Editing a nanobody against GldH

The target is the gliding motility lipoprotein GldH from Sunxiuqinia, or possibly one domain of it.

Target sequence: MRNLIHIFVSLLLLVGCDTNRAYEDYKTIDPSGWNKDSVAQFDVNVPEIGQPYNIYINVRNKGNYPNSNLWLFMEIQEPEGKLLTDTIEYILAEKSGKWRGSGIGDLFDNQFIYRKNVVFEKDGTYQFRIQQGMRTETLKGIHDIGLRIEKLNN

Starting nanobody, numbered sequentially rather than by an antibody scheme: QVQLVESGGGSVQAGGSLRLSCAASGVTSSIYMMGWFRQAPGKQREFVAAIRTSTGTTYYADSVKGRFTITRDNAKNTMYLQMDSLKPEDTAVYYCNALVDEGIWNYDLYWGQGTQVTVSS

All structures and binding effects described here are computed predictions, and none has been measured.

Problem 1. In the starting binder, our first reference, Arg52 in CDR2 forms a salt bridge with target Glu121. Trp105 in CDR3 nestles among target residues including Ile55, Leu84, Val118 and Phe128. Suppose someone swaps in R52N/W105G. Is that an upgrade for binding?

Solution. Yes, a predicted upgrade, and this becomes the reference. Asn52 hydrogen-bonds to Glu121, while Gly105 only grazes target Arg115 and Val118. Contacts shift elsewhere too, with binder Tyr32 now meeting target Val119. They do not explain a gain despite so much lost packing, and neither edit can be credited alone.

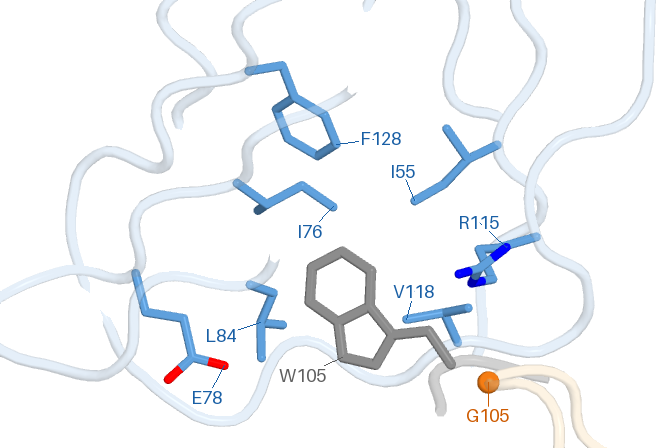
W105G near target Ile55, Leu84, Arg115, Val118 and Phe128, with the old side chain gray, the new one orange and target residues blue. In every panel, a dashed line is a polar contact in that particular model; the description keeps to bonds found in a majority of the models.

Problem 2. In CDR3, binder Tyr107 lies against target Asn117 and Val118, and its backbone hydrogen-bonds to Lys116 and Asn117 on that strand. Binder Asp108 forms a salt bridge with Lys116. Does Y107D/D108Y reduce binding to the target?

Solution. Yes, it sharply reduces predicted binding. The variant cannot be placed reliably on the target. Losing the ring packing, the salt bridge or both may be responsible.

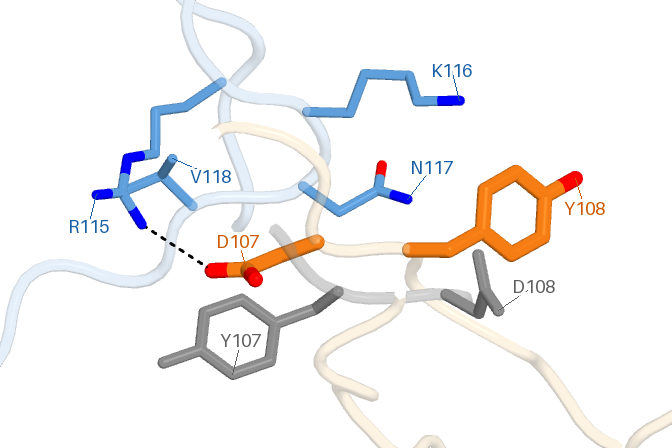
Y107D/D108Y beside target Arg115, Lys116, Asn117 and Val118.

Problem 3. Binder Met33, in CDR1, rests against target Val119. After M33A, how well does this binder bind?

Solution. It is predicted to bind far less well than before, and no convincing complex emerges. Alanine is probably too short to preserve the hydrophobic contact with the valine.

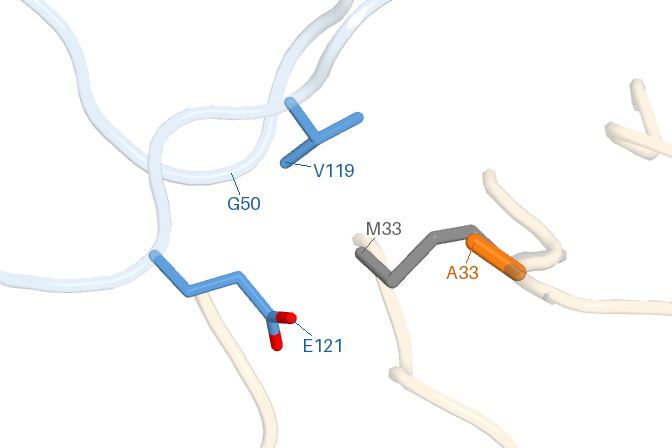
M33A laid onto the reference pose, near target Gly50, Val119 and Glu121.

Problem 4. Binder Tyr59, in CDR2, covers target Ile49, Gly50 and Glu121 and hydrogen-bonds to the glutamate. Will Y59W let the binder engage the target more strongly?

Solution. No, less strongly, according to the prediction. Trp59 touches the same residues without the hydrogen bond, and binder Phe37 gains contact with target Gln51. The larger double ring may fit these target loops less comfortably.

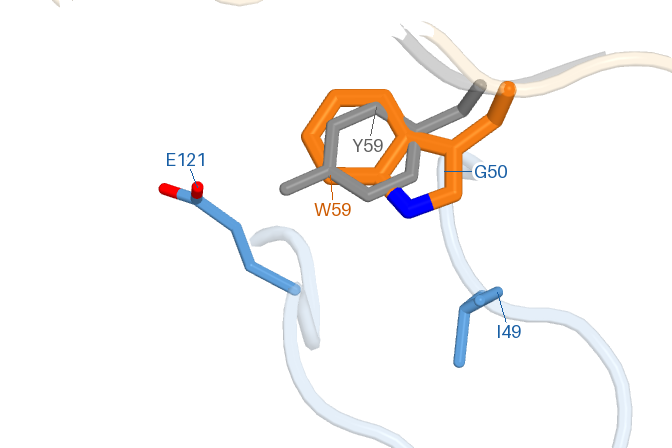
Y59W beside target Ile49, Gly50 and Glu121.

Problem 5. Binder Leu109, in CDR3, just brushes target Asn117 and Leu152. Would L109F hurt how this binder sticks to the target?

Solution. Yes, it is predicted to hurt badly, leaving the binder's position uncertain. Light contact need not mean spare room, and a rigid ring may not fit where leucine does.

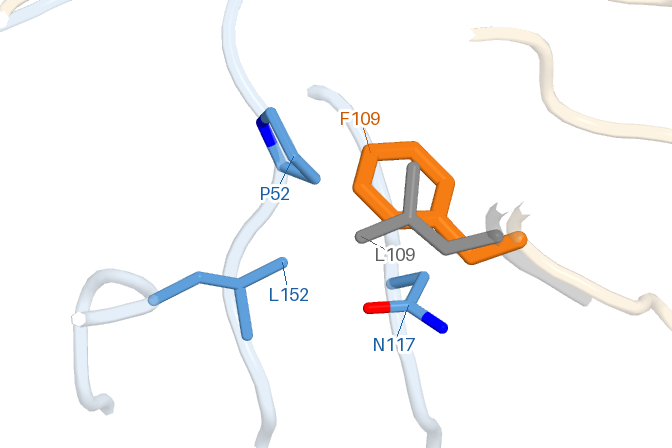
L109F laid onto the reference pose, near target Pro52, Asn117 and Leu152.

Problem 6. Binder Ile104, in CDR3, makes only glancing contact with target Arg115. Suppose someone swaps in I104Y. Is that an upgrade for binding?

Solution. Yes, a computed upgrade, and I104Y joins the reference. Tyr104 still only skims Arg115, while binder Trp111 gains contact with target Asn154. The local contacts offer little explanation, though the ring might influence the loop's shape.

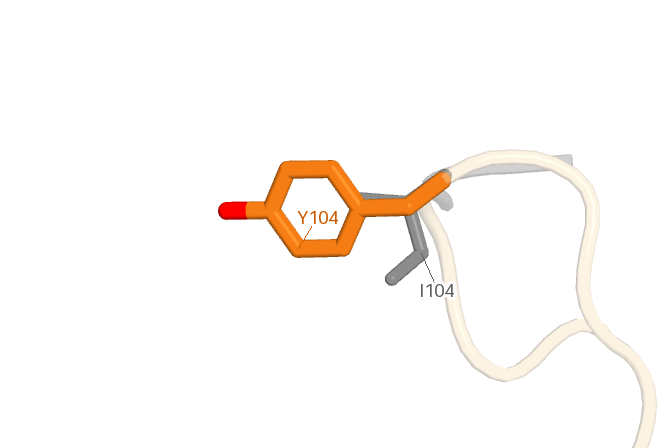
I104Y, with no target residue close enough to be drawn.

Problem 7. In CDR3, binder Gly105 grazes target Arg115, Lys116 and Val118. Binder Asn106 leans on Lys116 and hydrogen-bonds to its backbone. Does G105F/N106L reduce binding to the target?

Solution. Yes, modelled binding falls steeply, with no dependable bound arrangement. Leucine's side chain cannot make asparagine's hydrogen bond, and phenylalanine restricts a backbone that glycine leaves flexible. Either could matter.

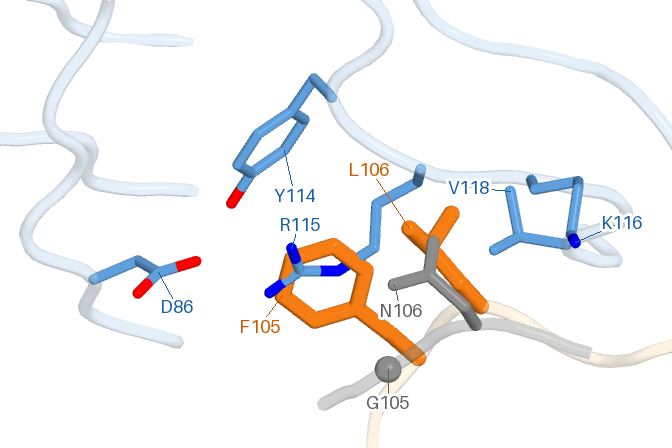
G105F/N106L laid onto the reference pose, near target Asp86, Tyr114, Arg115, Lys116 and Val118.

Problem 8. Binder Tyr104 lightly touches target Arg115, and binder Asn106 hydrogen-bonds to the backbone of target Lys116. After Y104E/N106D, how well does this binder bind?

Solution. Expected binding is much weaker than before, and the contacts cannot be assigned. Acids near arginine and lysine look attractive, but aspartate lacks asparagine's hydrogen-bond donor and glutamate removes the ring favored in round 6. Those losses may outweigh any charge attraction.

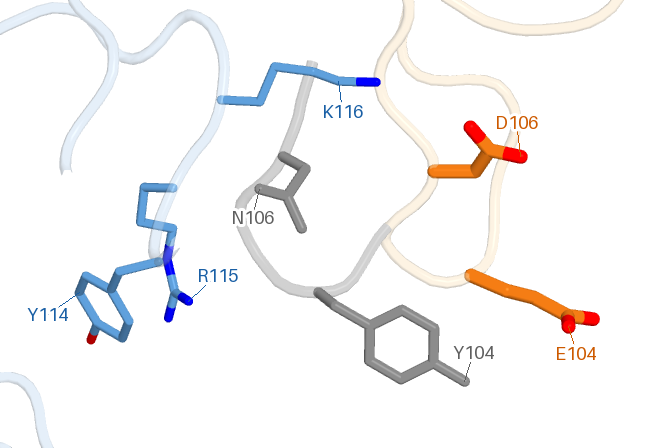
Y104E/N106D laid onto the reference pose, near target Tyr114, Arg115 and Lys116.

Problem 9. In the current reference, binder Leu109 sits against target Asn117. Will L109Y let the binder engage the target more strongly?

Solution. No, far less strongly in the prediction, which finds no clear placement. Tyrosine fares like phenylalanine in round 5, suggesting that an aromatic ring is too bulky here, with or without a hydroxyl.

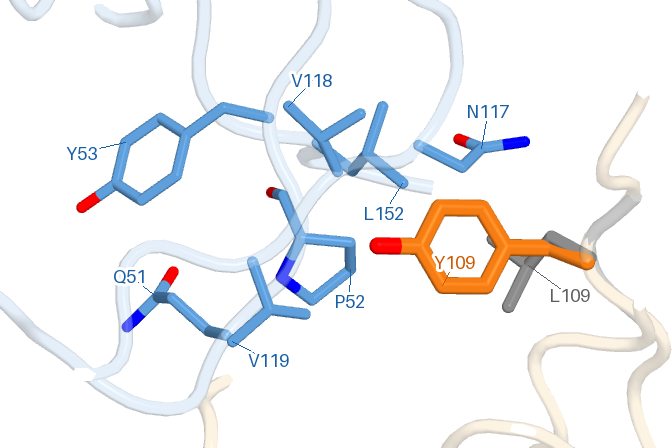
L109Y laid onto the reference pose, near target Pro52, Asn117, Val119 and Leu152.

Problem 10. Binder Tyr104 has only marginal contact with target Arg115. Would Y104F hurt how this binder sticks to the target?

Solution. No, the prediction shows no real effect, and the reference keeps tyrosine. Phe104 brushes Arg115 in the same way. Binder Gln44 gains a hydrogen bond to target Thr19, while binder Trp111 leaves target Asn154. The hydroxyl at 104 appears dispensable.

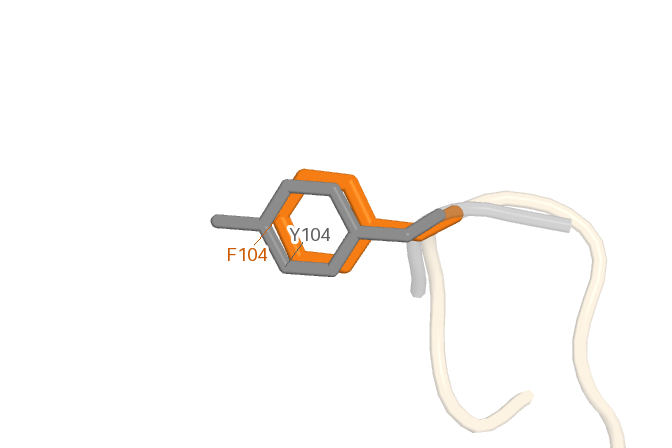
Y104F, with no target residue near enough to appear.

Problem 11. Binder Asn106 lies along target Lys116, hydrogen-bonded to its backbone. Suppose someone swaps in N106W. Is that an upgrade for binding?

Solution. No, a large predicted downgrade, without a trustworthy bound structure. Unlike rounds 7 and 8, this isolates position 106. All three are consistent with a need for a small, neutral amide that can bond to the target's backbone.

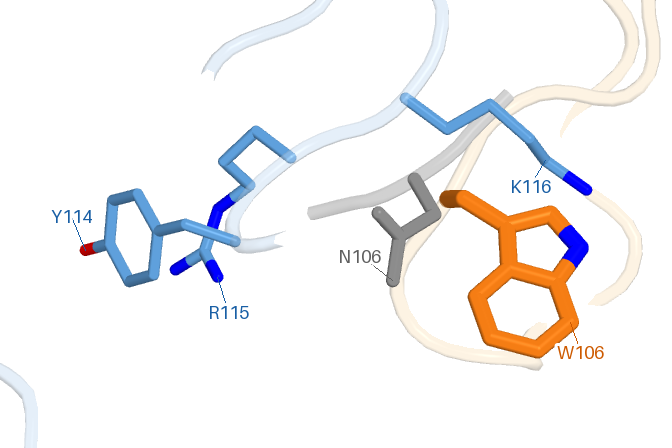
N106W laid onto the reference pose, near target Tyr114, Arg115 and Lys116.

Problem 12. Binder Tyr107 presses against target Asn117 and Val118, while its backbone hydrogen-bonds to target Lys116 and Asn117. Does Y107F reduce binding to the target?

Solution. Yes, it greatly reduces computed binding. Phe107 keeps all those contacts, so they do not explain the drop. Elsewhere, binder Tyr32 loses contact with target Val119, and binder Phe47 with target Gln51. The hydroxyl may help seat the binder indirectly.

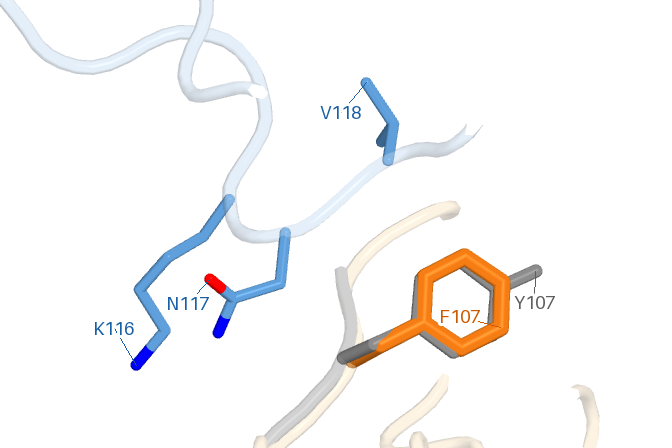
Y107F beside target Lys116, Asn117 and Val118.

Problem 13. Binder Asn52 and Tyr59 both hydrogen-bond to target Glu121, and the tyrosine also covers target Ile49 and Gly50. After N52Y/Y59F, how well does this binder bind?

Solution. Far less well than before, by prediction, and how it would dock is unclear. A bulky ring at 52 may crowd the glutamate, or losing both hydrogen bonds may cost too much. This round cannot separate the edits.

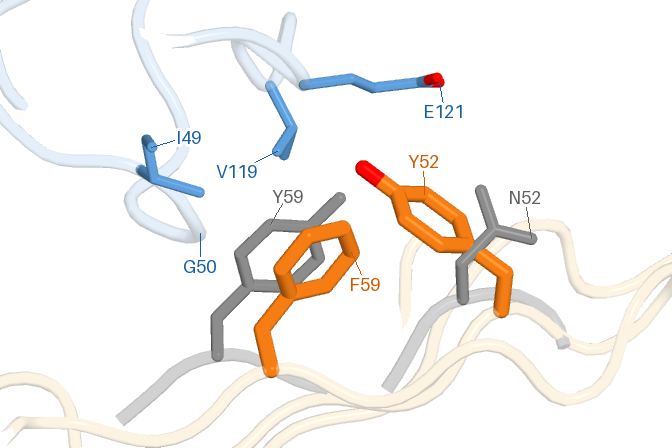
N52Y/Y59F beside target Ile49, Gly50, Val119 and Glu121.

Problem 14. Binder Leu109 rests on target Asn117. Will L109E let the binder engage the target more strongly?

Solution. No, it is expected to engage less strongly, though the loss is milder than with the aromatic replacements. Glu109 touches target Asn117 and Leu152. Its flexible chain seems to fit, but a charge beside a hydrophobic leucine is probably unfavorable.

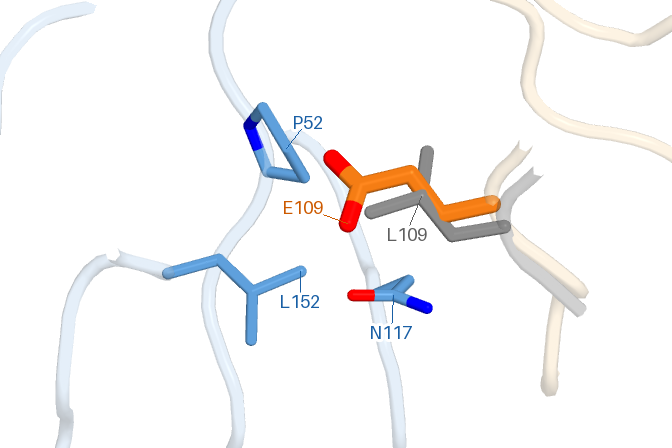
L109E beside target Pro52, Asn117 and Leu152.

Problem 15. Binder Tyr32, in CDR1, lies across target Val119 and Glu121 and hydrogen-bonds to the latter. Binder Leu109 contacts target Asn117. Would Y32R/L109F hurt how this binder sticks to the target?

Solution. Yes, it is predicted to hurt severely, and no reliable complex results. L109F alone is very damaging in round 5 and could account for this. Arginine might pair with Glu121 in principle, but it brings no rescue, and its own effect is unknown.

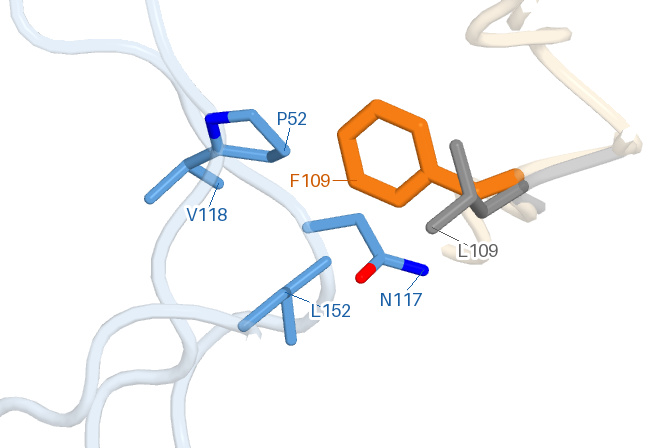
L109F from this variant laid onto the reference pose, near target Pro52, Asn117, Val118 and Leu152.

Problem 16. Binder Asn52 hydrogen-bonds to target Glu121, and binder Asp108 pairs its charge with target Lys116. Suppose someone swaps in N52K/D108S. Is that an upgrade for binding?

Solution. No, a major downgrade in modelled binding, with the contacts left undetermined. Serine gives up the salt bridge, a plausible cost shared with round 2. Lysine may also suit position 52 poorly despite its complementary charge, so the blame cannot be assigned.

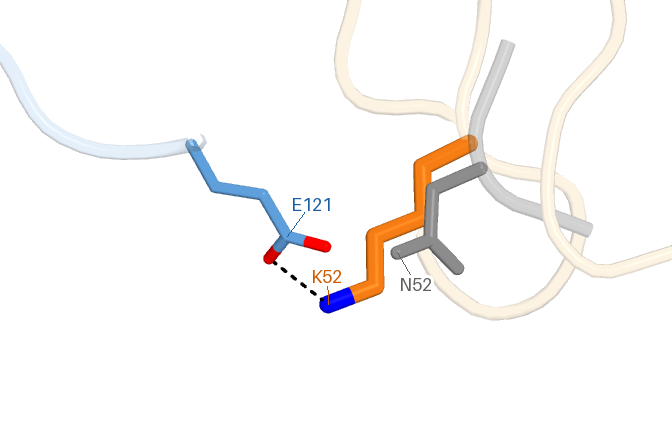
N52K beside target Glu121.

Problem 17. Binder Tyr59 lies over target Ile49, Gly50 and Glu121, with a hydrogen bond to Glu121. Does Y59F reduce binding to the target?

Solution. No, it increases predicted binding, and Y59F enters the reference. Phe59 keeps the packing without the hydrogen bond. Perhaps that bond does not repay the cost of taking the hydroxyl out of water. The loss in round 13 now points to N52Y, alone or in combination.

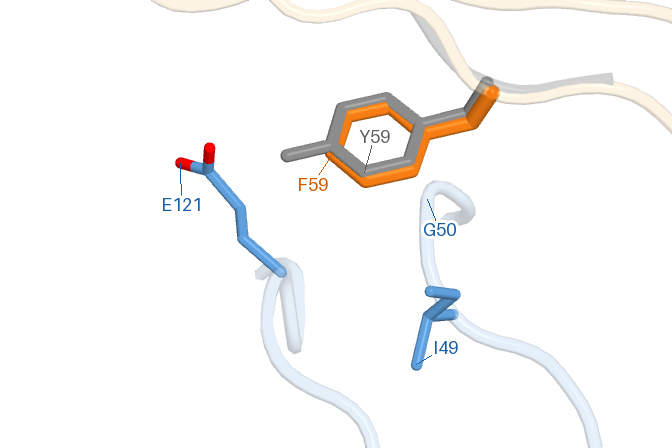
Y59F beside target Ile49, Gly50 and Glu121.

Problem 18. Binder Tyr32 contacts target Val119 and Glu121 and hydrogen-bonds to the glutamate. After Y32M, how well does this binder bind?

Solution. It is expected to bind much less well than before, with no settled position on the target. Methionine offers neither the flat ring nor the hydroxyl, and either loss could be the cause.

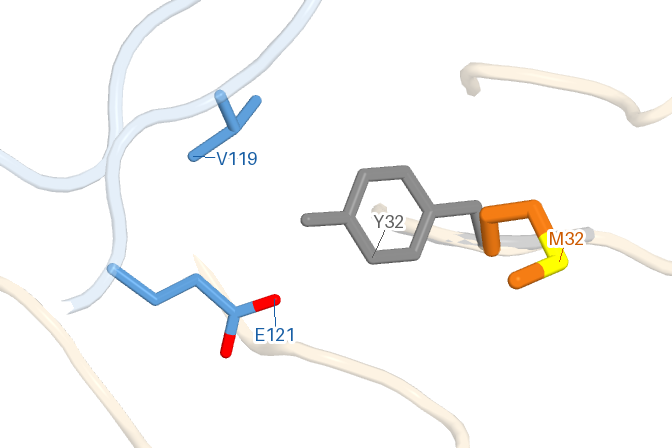
Y32M laid onto the reference pose, near target Val119 and Glu121.

The best design overall carries R52N/Y59F/I104Y/W105G. It is predicted to bind far better than the start, with a confidently modelled interface.

Final sequence: QVQLVESGGGSVQAGGSLRLSCAASGVTSSIYMMGWFRQAPGKQREFVAAINTSTGTTFYADSVKGRFTITRDNAKNTMYLQMDSLKPEDTAVYYCNALVDEGYGNYDLYWGQGTQVTVSS

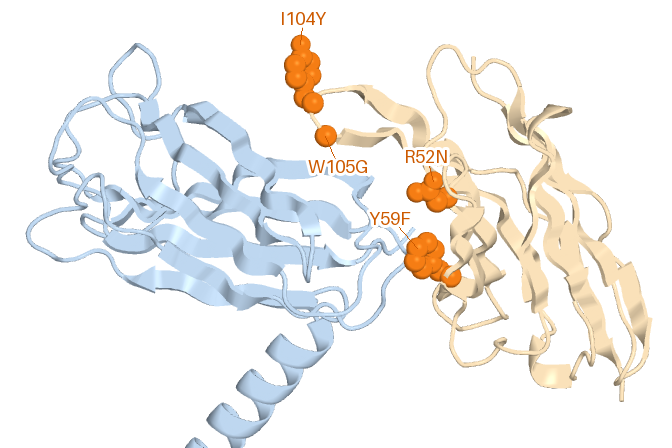
The final complex, with the target pale blue, the binder pale orange and the side chains that differ from the start as orange spheres.

What does GldH want from a binder? Along the target strand from Arg115 to Val118, the predictions favor a CDR3 that combines backbone hydrogen bonds with particular side chains: a small amide at 106, tyrosine with its hydroxyl at 107, and a compact aliphatic residue at 109. Binder Glu102 and Asp108 both form salt bridges with target Lys116 in the final model, although neither is tested alone. An aromatic ring suits binder position 104, and glycine at 105 is favored together with Asn52.

Around target Val119 and Glu121, the predictions favor binder Tyr32 for packing and hydrogen bonding, Met33 for hydrophobic reach, and Asn52 as a small polar partner. A plain phenyl ring at binder position 59 does best over target Ile49 and Gly50, while framework Phe37 and Phe47 cover the target loop from Gly50 to Pro52.

The predictions argue against aromatic rings or an acid at binder position 109, tryptophan at 59 or 106, shortening Met33, and replacing Tyr32 or Tyr107. They also favor judging each tyrosine hydroxyl by its setting, since removing it helps at 59, changes little at 104 and costs heavily at 107.